# Editing an antibody Fv against a Xanthomonadales DUF3859 domain-containing protein

The target, a DUF3859 domain-containing protein from Xanthomonadales: MSSIPLAAIKWHDLPASDIRIAETGISLVIAPYNEASCSYEPRVLRITNAQTISFNMTGTVSAKDLSSMEISTFTYSTAPSGRITGTIGLLPGQAGFWELSFSDAQWELTDA

The starting Fv, with each chain numbered sequentially: VH: EVQLVQSGPELKKPGASVKVSCKASGYAFTLFSINWVRQAPGQGLEWMGWIRPRSGSTTYADDFKGRFVFSLDTSVSTAYLQISSLKAEDTAVYYCERRMHDSNWGQGTLVTVSS VL: DIQVTQSPSSLSASVGDRVTITCITSTDVADLINWYQQKPGKVPKLLISGASSLQPGVPSRFSGSGSGTDFTLTISSLQPEDVATYYCLQSKYSPRTFGQGTKVEIK

The two are predicted to dock like this:
Amino acid sequence: MSSIPLAAIKWHDLPASDIRIAETGISLVIAPYNEASCSYEPRVLRITNAQTISFNMTGTVSAKDLSSMEISTFTYSTAPSGRITGTIGLLPGQAGFWELSFSDAQWELTDA
Amino acid sequence: EVQLVQSGPELKKPGASVKVSCKASGYAFTLFSINWVRQAPGQGLEWMGWIRPRSGSTTYADDFKGRFVFSLDTSVSTAYLQISSLKAEDTAVYYCERRMHDSNWGQGTLVTVSS
Amino acid sequence: DIQVTQSPSSLSASVGDRVTITCITSTDVADLINWYQQKPGKVPKLLISGASSLQPGVPSRFSGSGSGTDFTLTISSLQPEDVATYYCLQSKYSPRTFGQGTKVEIK
């Protein structure tokens, strides 16, 4: 199955679930709305093989927030290779803001 | 079709408690936060906070920390707002809202607190 | 909490007038401002998301602009059915924050 373009997704206000951060990379599940099909379509975003990954947090993030946060922003730039550098801004359960940044990473957005 | 249907109006005395319900239908309830918004008579909208059904996590705006408690019953796709130790200034319409590709509001629940 | 200041708090204009409402945030919220319309006795309705994206079914006389801290809602030619209170909401940070509202009336 082919990867869905990142630009096809309206990222603001999407719920993000099953957030995983590991040596192999970052993954999370989103449910964007598809206007053509009038339905919510679960997708898995994977960010892998990043040159760097960094976190910037204000407020409190609990362990259970990793099961569900809200995407506030996703900004990125695409290199000629197709690799991306960017930041995902997430809203945790408590008041605050969590930025998850990565540089020169591979990415994949596929059916869940 | 997404719908948020709220419980009916409440008349309460100071010091009592109230529980407003917001029953959701037409979407996967656990995927999206439920926001609560207050509007006192003749006043503007105040974002009170939200609850995430999947995790149960809550955020409250500063003015709503304490007497205001959000909760859920996911088995019936319903969110709740409980207000304890009611004061006259709690008189307001309380809305539940879910924002997605569009904005879905409950019809509002008038809570009146008077002696 | 992020402060959101809306101006004016009320205005009165004639049918056909250009109406401008502004919204100032205490910190940079990128383009993550929503505008809502609430007609008397009705629930609020989302008009514009992301500072400038018009919702389906919203008349083209409504437009939004701005980024960072300064945002504007414009009604290019005010109509009688536009009598309402208008609110901006910053949605970048939690807690989300409404402006205090702008009541628009016809002279």

All structures and binding effects here are model predictions, so experiments might show something different.

## Trial 1

For the heavy-chain S57N + R99Y variant, the interface is predicted to be weaker than in the starting sequence, which remains the working design. Ser57 in CDR-H2 hydrogen-bonds to the target's Asp65 and packs against Gly93, while Arg99 in CDR-H3 forms a salt bridge with Asp13. The variant cannot be placed reliably on the target, so its contacts are unknown, but tyrosine cannot supply arginine's positive charge.

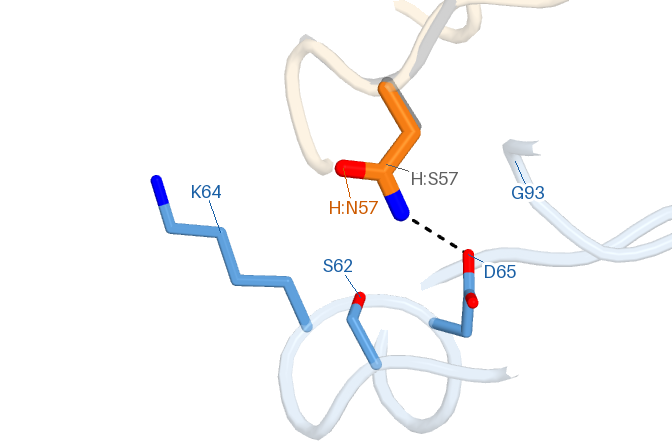
Heavy-chain S57N near the target's Asp65 and Gly93, with the old side chain gray, the new one orange and target residues blue. Throughout, dashed lines are the polar contacts of just the one model drawn; the text goes by what most predictions agree on, which may be fewer bonds.

## Trial 2

The heavy-chain R54T + light-chain Y93I variant underperforms the working design in predicted binding and is set aside. Arg54 in CDR-H2 forms a salt bridge with the target's Asp18, hydrogen-bonds to the Ser67 backbone and lies against Ser17 and Ser68. Tyr93 in CDR-L3 packs on the target's Phe97. The edits remove a charge and an aromatic ring, but without a dependable model of the complex, neither can be singled out.

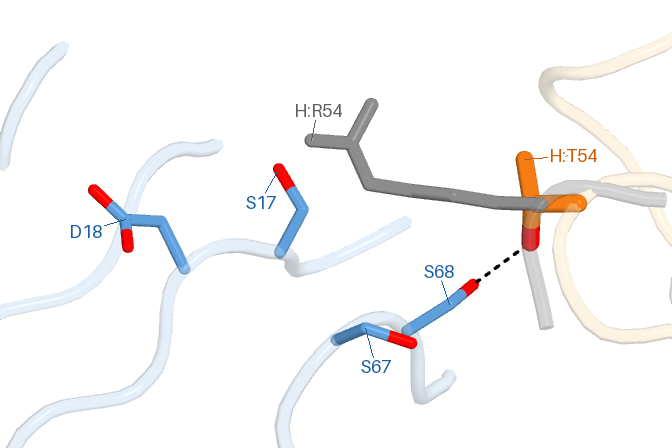
Heavy-chain R54T with the target's Ser17, Asp18, Ser67 and Ser68.

## Trial 3

With heavy-chain L31H + S33G, the binder is expected to bind less avidly, so neither edit is kept. Both positions lie in CDR-H1, where Leu31 only grazes the target's Pro15 and Ala31, and Ser33 brushes Glu70. Such light contacts do not explain the decline, and the variant's placement is uncertain.

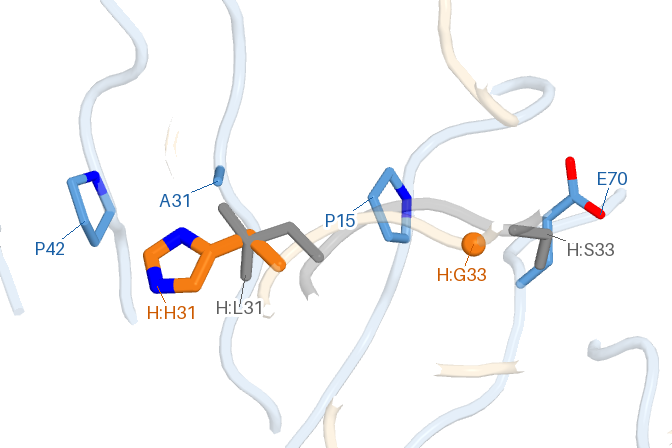
Heavy-chain L31H + S33G near the target's Pro15, Ala31 and Glu70.

## Trial 4

Bearing heavy-chain R54K + light-chain L32W, the binder is predicted to bind far less strongly, and the working design stands. Lysine keeps the charge of Arg54 but has less reach and fewer hydrogen-bond donors. Leu32 in CDR-L1 already rests against the target's His12 and Thr73, so tryptophan may be too bulky there. No trustworthy structure is available to check this.

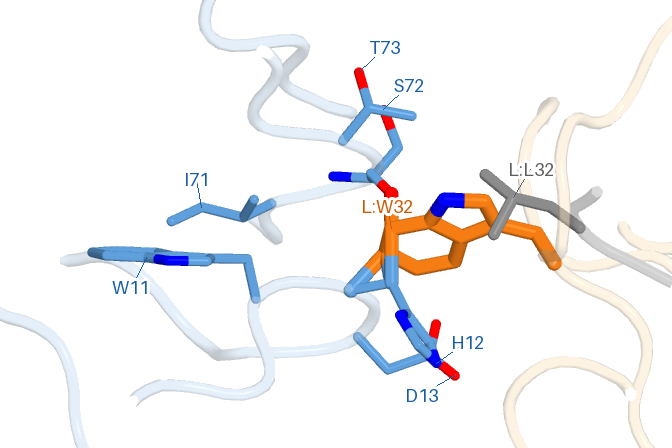
Light-chain L32W with the target's His12, Ser72 and Thr73.

## Trial 5

Relative to the working design, heavy-chain S57A + R99Y makes a poorer predicted binder and is dropped. Alanine lacks the hydroxyl that Ser57 offers the target's Asp65, and tyrosine again removes the charge facing Asp13. The binding mode is unresolved. R99Y, shared with trial 1, is a plausible culprit, but both trials also replace Ser57.

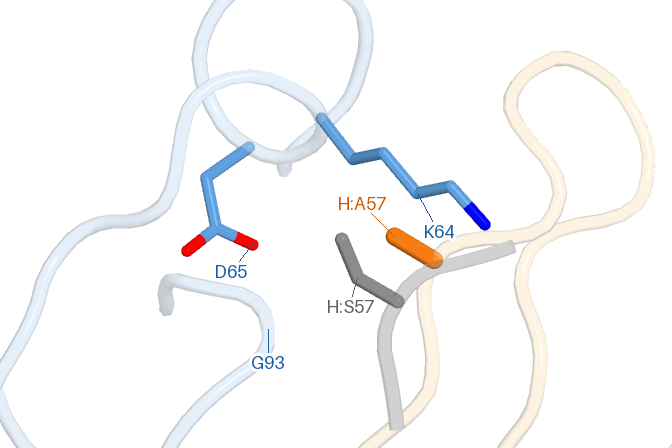
Heavy-chain S57A with the target's Lys64, Asp65 and Gly93.

## Trial 6

Heavy-chain S33Y + light-chain Y93W leaves the predicted hold on the target much looser, and the pair is discarded. One edit puts a large ring where a serine just reaches the target's Glu70, and the other enlarges the ring against Phe97. Crowding is possible at either site, though the modelled complex is too uncertain to show it.

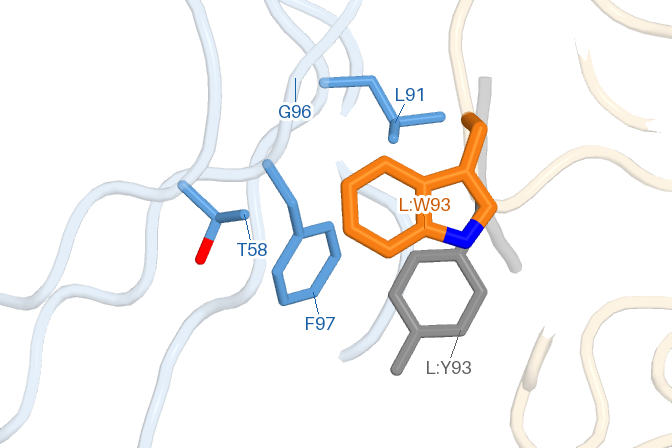
Light-chain Y93W near the target's Leu91 and Phe97.

## Trial 7

For the heavy-chain M100A + light-chain L32V variant, the predicted interface improves, and this becomes the working design. Met100 in CDR-H3 packs on the target's Tyr40, which alanine only skims. Val32 likewise sits more lightly on His12 and Thr73 than leucine does.

Elsewhere, heavy-chain Arg52 gains packing on the target's Gly93, and heavy-chain Thr59 bonds to the Ala95 backbone. Light-chain Ser91 loses its bond to His12, and light-chain Lys92 leaves Phe97. Smaller side chains may let the loops settle more comfortably, even at the cost of local contact.

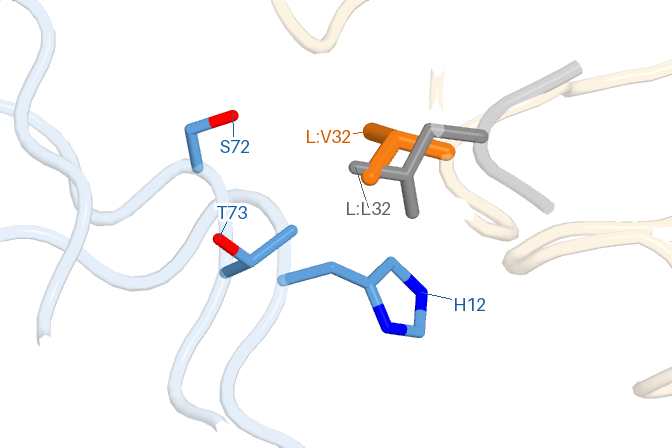
Light-chain L32V with the target's His12, Ser72 and Thr73.

## Trial 8

The heavy-chain S57R + light-chain R96Q variant falls far below the working design in predicted binding and is not retained. Arg57 forms a salt bridge with the target's Asp65, hydrogen-bonds to Ser62 and packs on Lys64. In CDR-L3, however, Arg96 pairs with both Asp13 and Glu70, whereas glutamine merely brushes Leu91. Leaving these acidic strand residues short of a positive partner probably costs more than Arg57 gains, though rearranged CDR-H2 hydrogen bonds may also contribute.

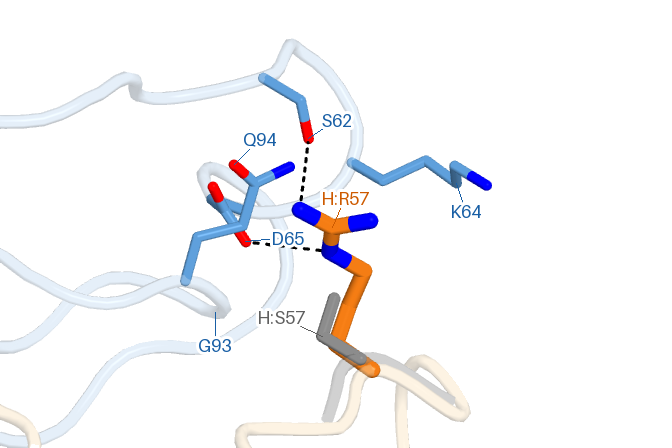
Heavy-chain S57R with the target's Ser62, Lys64, Asp65 and Gly93.

## Trial 9

With heavy-chain S57D + light-chain S91T, the binder may well bind less avidly, according to the prediction, so the working design is unchanged. Thr91 in CDR-L3 hydrogen-bonds to the target's His12, where serine makes only glancing contacts nearby. Asp57 still packs on Gly93 but replaces the hydrogen bond to Asp65 with a close approach of negative charges. Repulsion is the likeliest explanation, and heavy-chain Thr59 also loses its backbone-to-backbone bond with Gly93.

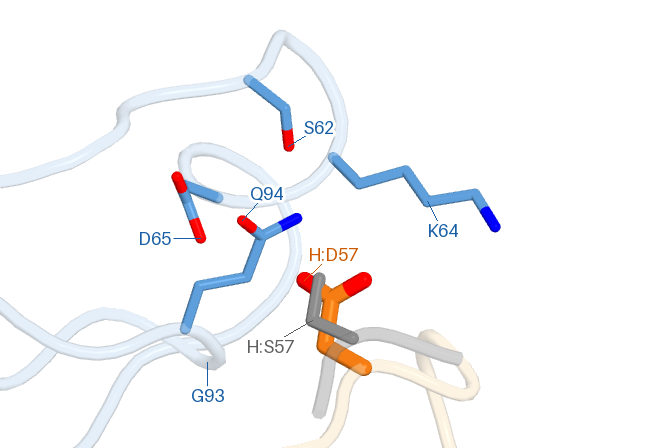
Heavy-chain S57D near the target's Lys64, Asp65 and Gly93.

## Trial 10

Bearing heavy-chain L31G + R52N, the binder is computed to bind less strongly, and both edits are left behind. Position 31 hardly meets the target's Pro15 before or after. Arg52 in CDR-H2 is much more involved: it forms a salt bridge with Glu70, hydrogen-bonds to Ser68 and the Met69 backbone, and packs on Ser68, Met69 and Gly93. The shorter, neutral asparagine holds only Ser68, and neighbouring residues lose bonds to the target's backbone, which suggests that Arg52 steadies this region.

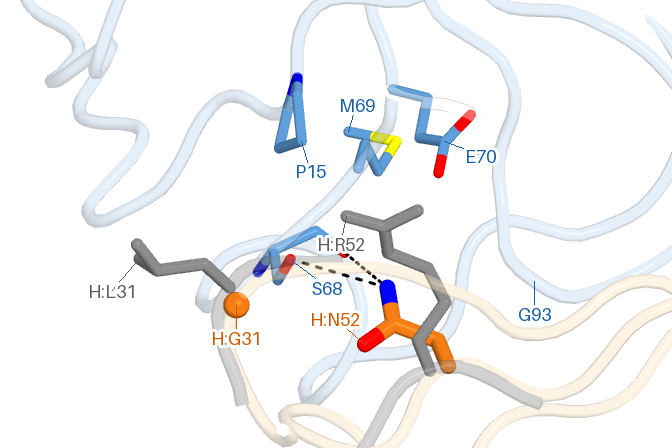
Heavy-chain R52N + L31G with the target's Pro15, Ser68, Met69, Glu70 and Gly93.

## Trial 11

Relative to the working design, light-chain A30L + Y93F gives a roughly equivalent predicted binder and is not adopted. Leu30 in CDR-L1 packs on the target's Thr73, which alanine scarcely reaches, yet no net benefit appears. Phe93 meets the target's Phe97 as tyrosine does, suggesting that the hydroxyl is dispensable.

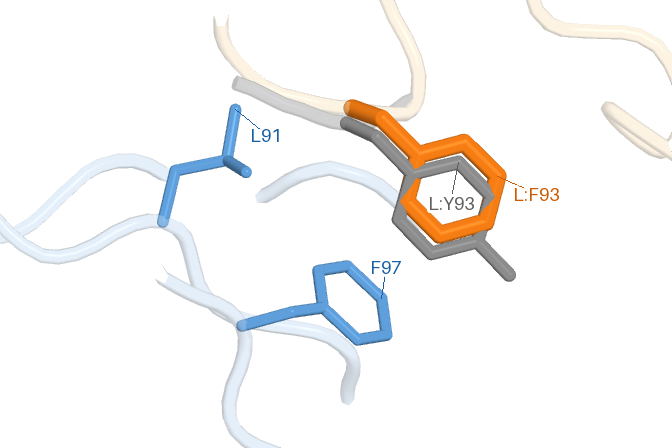
Light-chain Y93F with the target's Leu91 and Phe97.

## Trial 12

Heavy-chain A28T + light-chain S94A leaves the predicted hold tighter, and both edits enter the working design. Position 28 in CDR-H1 has no lasting target contact with either residue. Ser94 in CDR-L3 grazes the target's Leu91, Ala95 and Gly96, and alanine grazes only Leu91.

These contacts do not explain the gain, which may be indirect. Heavy-chain Arg52 moves its hydrogen bonds from the target's Ser68 and Met69 to the backbone of Leu91 and Pro92, and heavy-chain Arg54 gains a bond to Ser17.

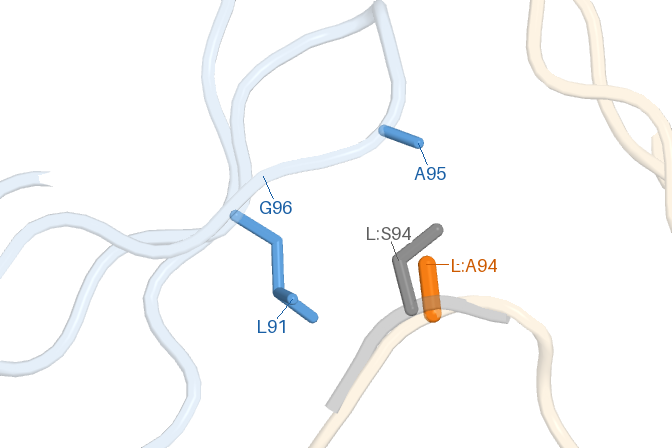
Light-chain S94A with the target's Leu91, Ala95 and Gly96.

## Trial 13

For the heavy-chain R52S + light-chain Y93V variant, the predicted interface is far weaker, so the working design stays. Val93 still packs on the target's Phe97. Ser52 manages a hydrogen bond to Ser68 but gives up arginine's packing, its salt bridge with Glu70 and its bonds to the Leu91 and Pro92 backbone. Heavy-chain Arg54 also loses Asp18. Together with trial 10, this points to a need for length and positive charge at position 52, although losing the light-chain ring may add to the cost.

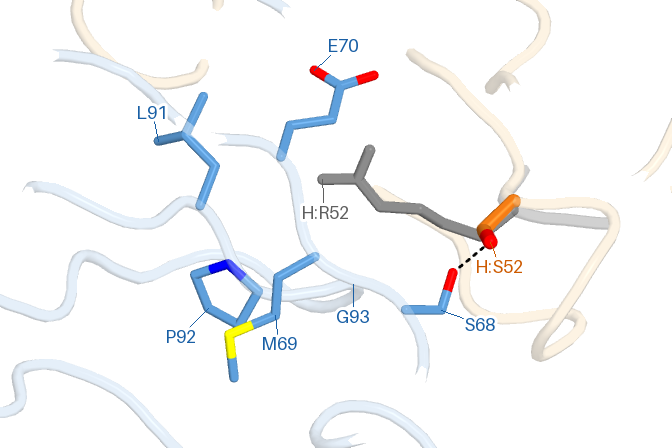
Heavy-chain R52S with the target's Ser68, Met69, Glu70, Leu91 and Pro92.

## Trial 14

The heavy-chain A100M + light-chain V32L variant trails the working design in predicted binding, so alanine and valine stay. This pair reverses trial 7. Ala100 by now packs on the target's Tyr40, and methionine extends that contact to Leu14, Pro15 and Pro32. Leu32 packs on His12, which valine only brushes, and light-chain Ser91 regains its bond to His12. The added contacts do not account for the result, but the smaller pair is again preferred, perhaps because it fits with less strain.

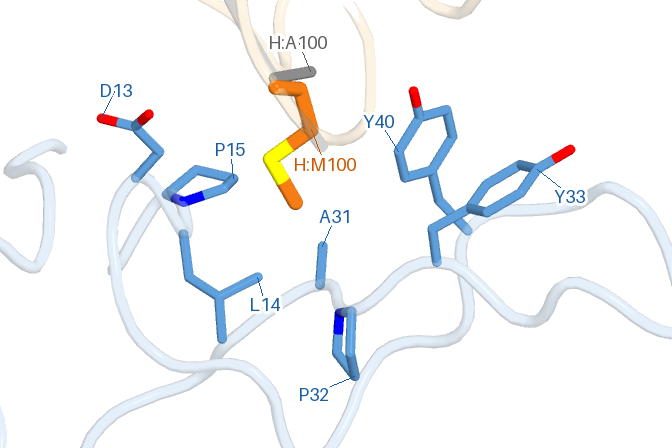
Heavy-chain A100M near the target's Leu14, Pro15, Pro32 and Tyr40.

## Trial 15

With heavy-chain R54S + light-chain S91F, the binder is expected to bind more avidly, and the pair joins the working design. Ser54 gives up arginine's links to the target's Ser17, Asp18 and Ser67 and hydrogen-bonds to Ser68 instead. Phe91 packs on His12 and Asp13, where serine only skims Ser72 and Leu91.

In the heavy chain, Ser33 gains a hydrogen bond to Glu70, Arg99 packs against it, and Arg52 adds a salt bridge with Asp65, while Trp50 loses Leu91 and Gly93. The new ring and the reorganized polar contacts could both contribute. Arg54 is evidently replaceable here, so trials 2 and 4 may reflect their light-chain edits or the particular replacements.

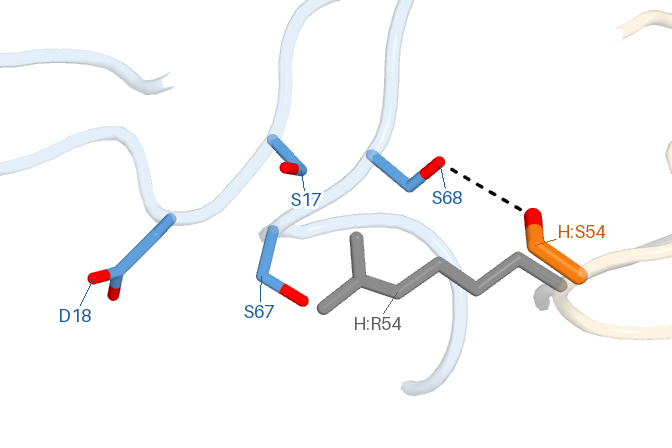
Heavy-chain R54S with the target's Ser17, Asp18, Ser67 and Ser68.

## What this target wants from a binder

The best design carries heavy-chain A28T + R54S + M100A and light-chain L32V + S91F + S94A. It is predicted to bind far better than the start, with a confidently modelled interface.

Its sequence: VH: EVQLVQSGPELKKPGASVKVSCKASGYTFTLFSINWVRQAPGQGLEWMGWIRPSSGSTTYADDFKGRFVFSLDTSVSTAYLQISSLKAEDTAVYYCERRAHDSNWGQGTLVTVSS VL: DIQVTQSPSSLSASVGDRVTITCITSTDVADVINWYQQKPGKVPKLLISGASSLQPGVPSRFSGSGSGTDFTLTISSLQPEDVATYYCLQFKYAPRTFGQGTKVEIK

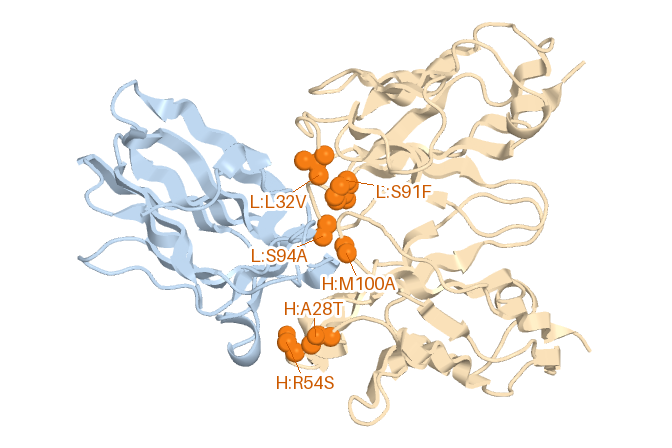
The final complex, with the target pale blue, the binder pale orange and side chains that differ from the start as orange spheres.

Because edits came in pairs, preferences at single positions are inferences. Above all, the predictions favor arginines facing the target's acids: heavy-chain Arg52 at Asp65 and Glu70, heavy-chain Arg99 at Asp13 and Glu70, and light-chain Arg96 at Asp13. Small hydroxyl side chains complete this network, with heavy-chain Ser33 bonding to Glu70, Ser54 to Ser68, Ser55 and Ser57 to Asp65, and Thr59 to the Gly93 backbone.

The predictions also favor rings at particular sites. Heavy-chain Phe32 and His101 meet the target's Tyr40, light-chain Phe91 covers His12 and Asp13, and tyrosine or phenylalanine at light-chain 93 lies on Phe97. Small residues are preferred at heavy-chain 100 and light-chain 32, taken together.

The changes to avoid, on these predictions, are removing those arginines, placing a negative charge beside the target's Asp65, and adding bulk at heavy-chain 33 or 100 or light-chain 32 or 93.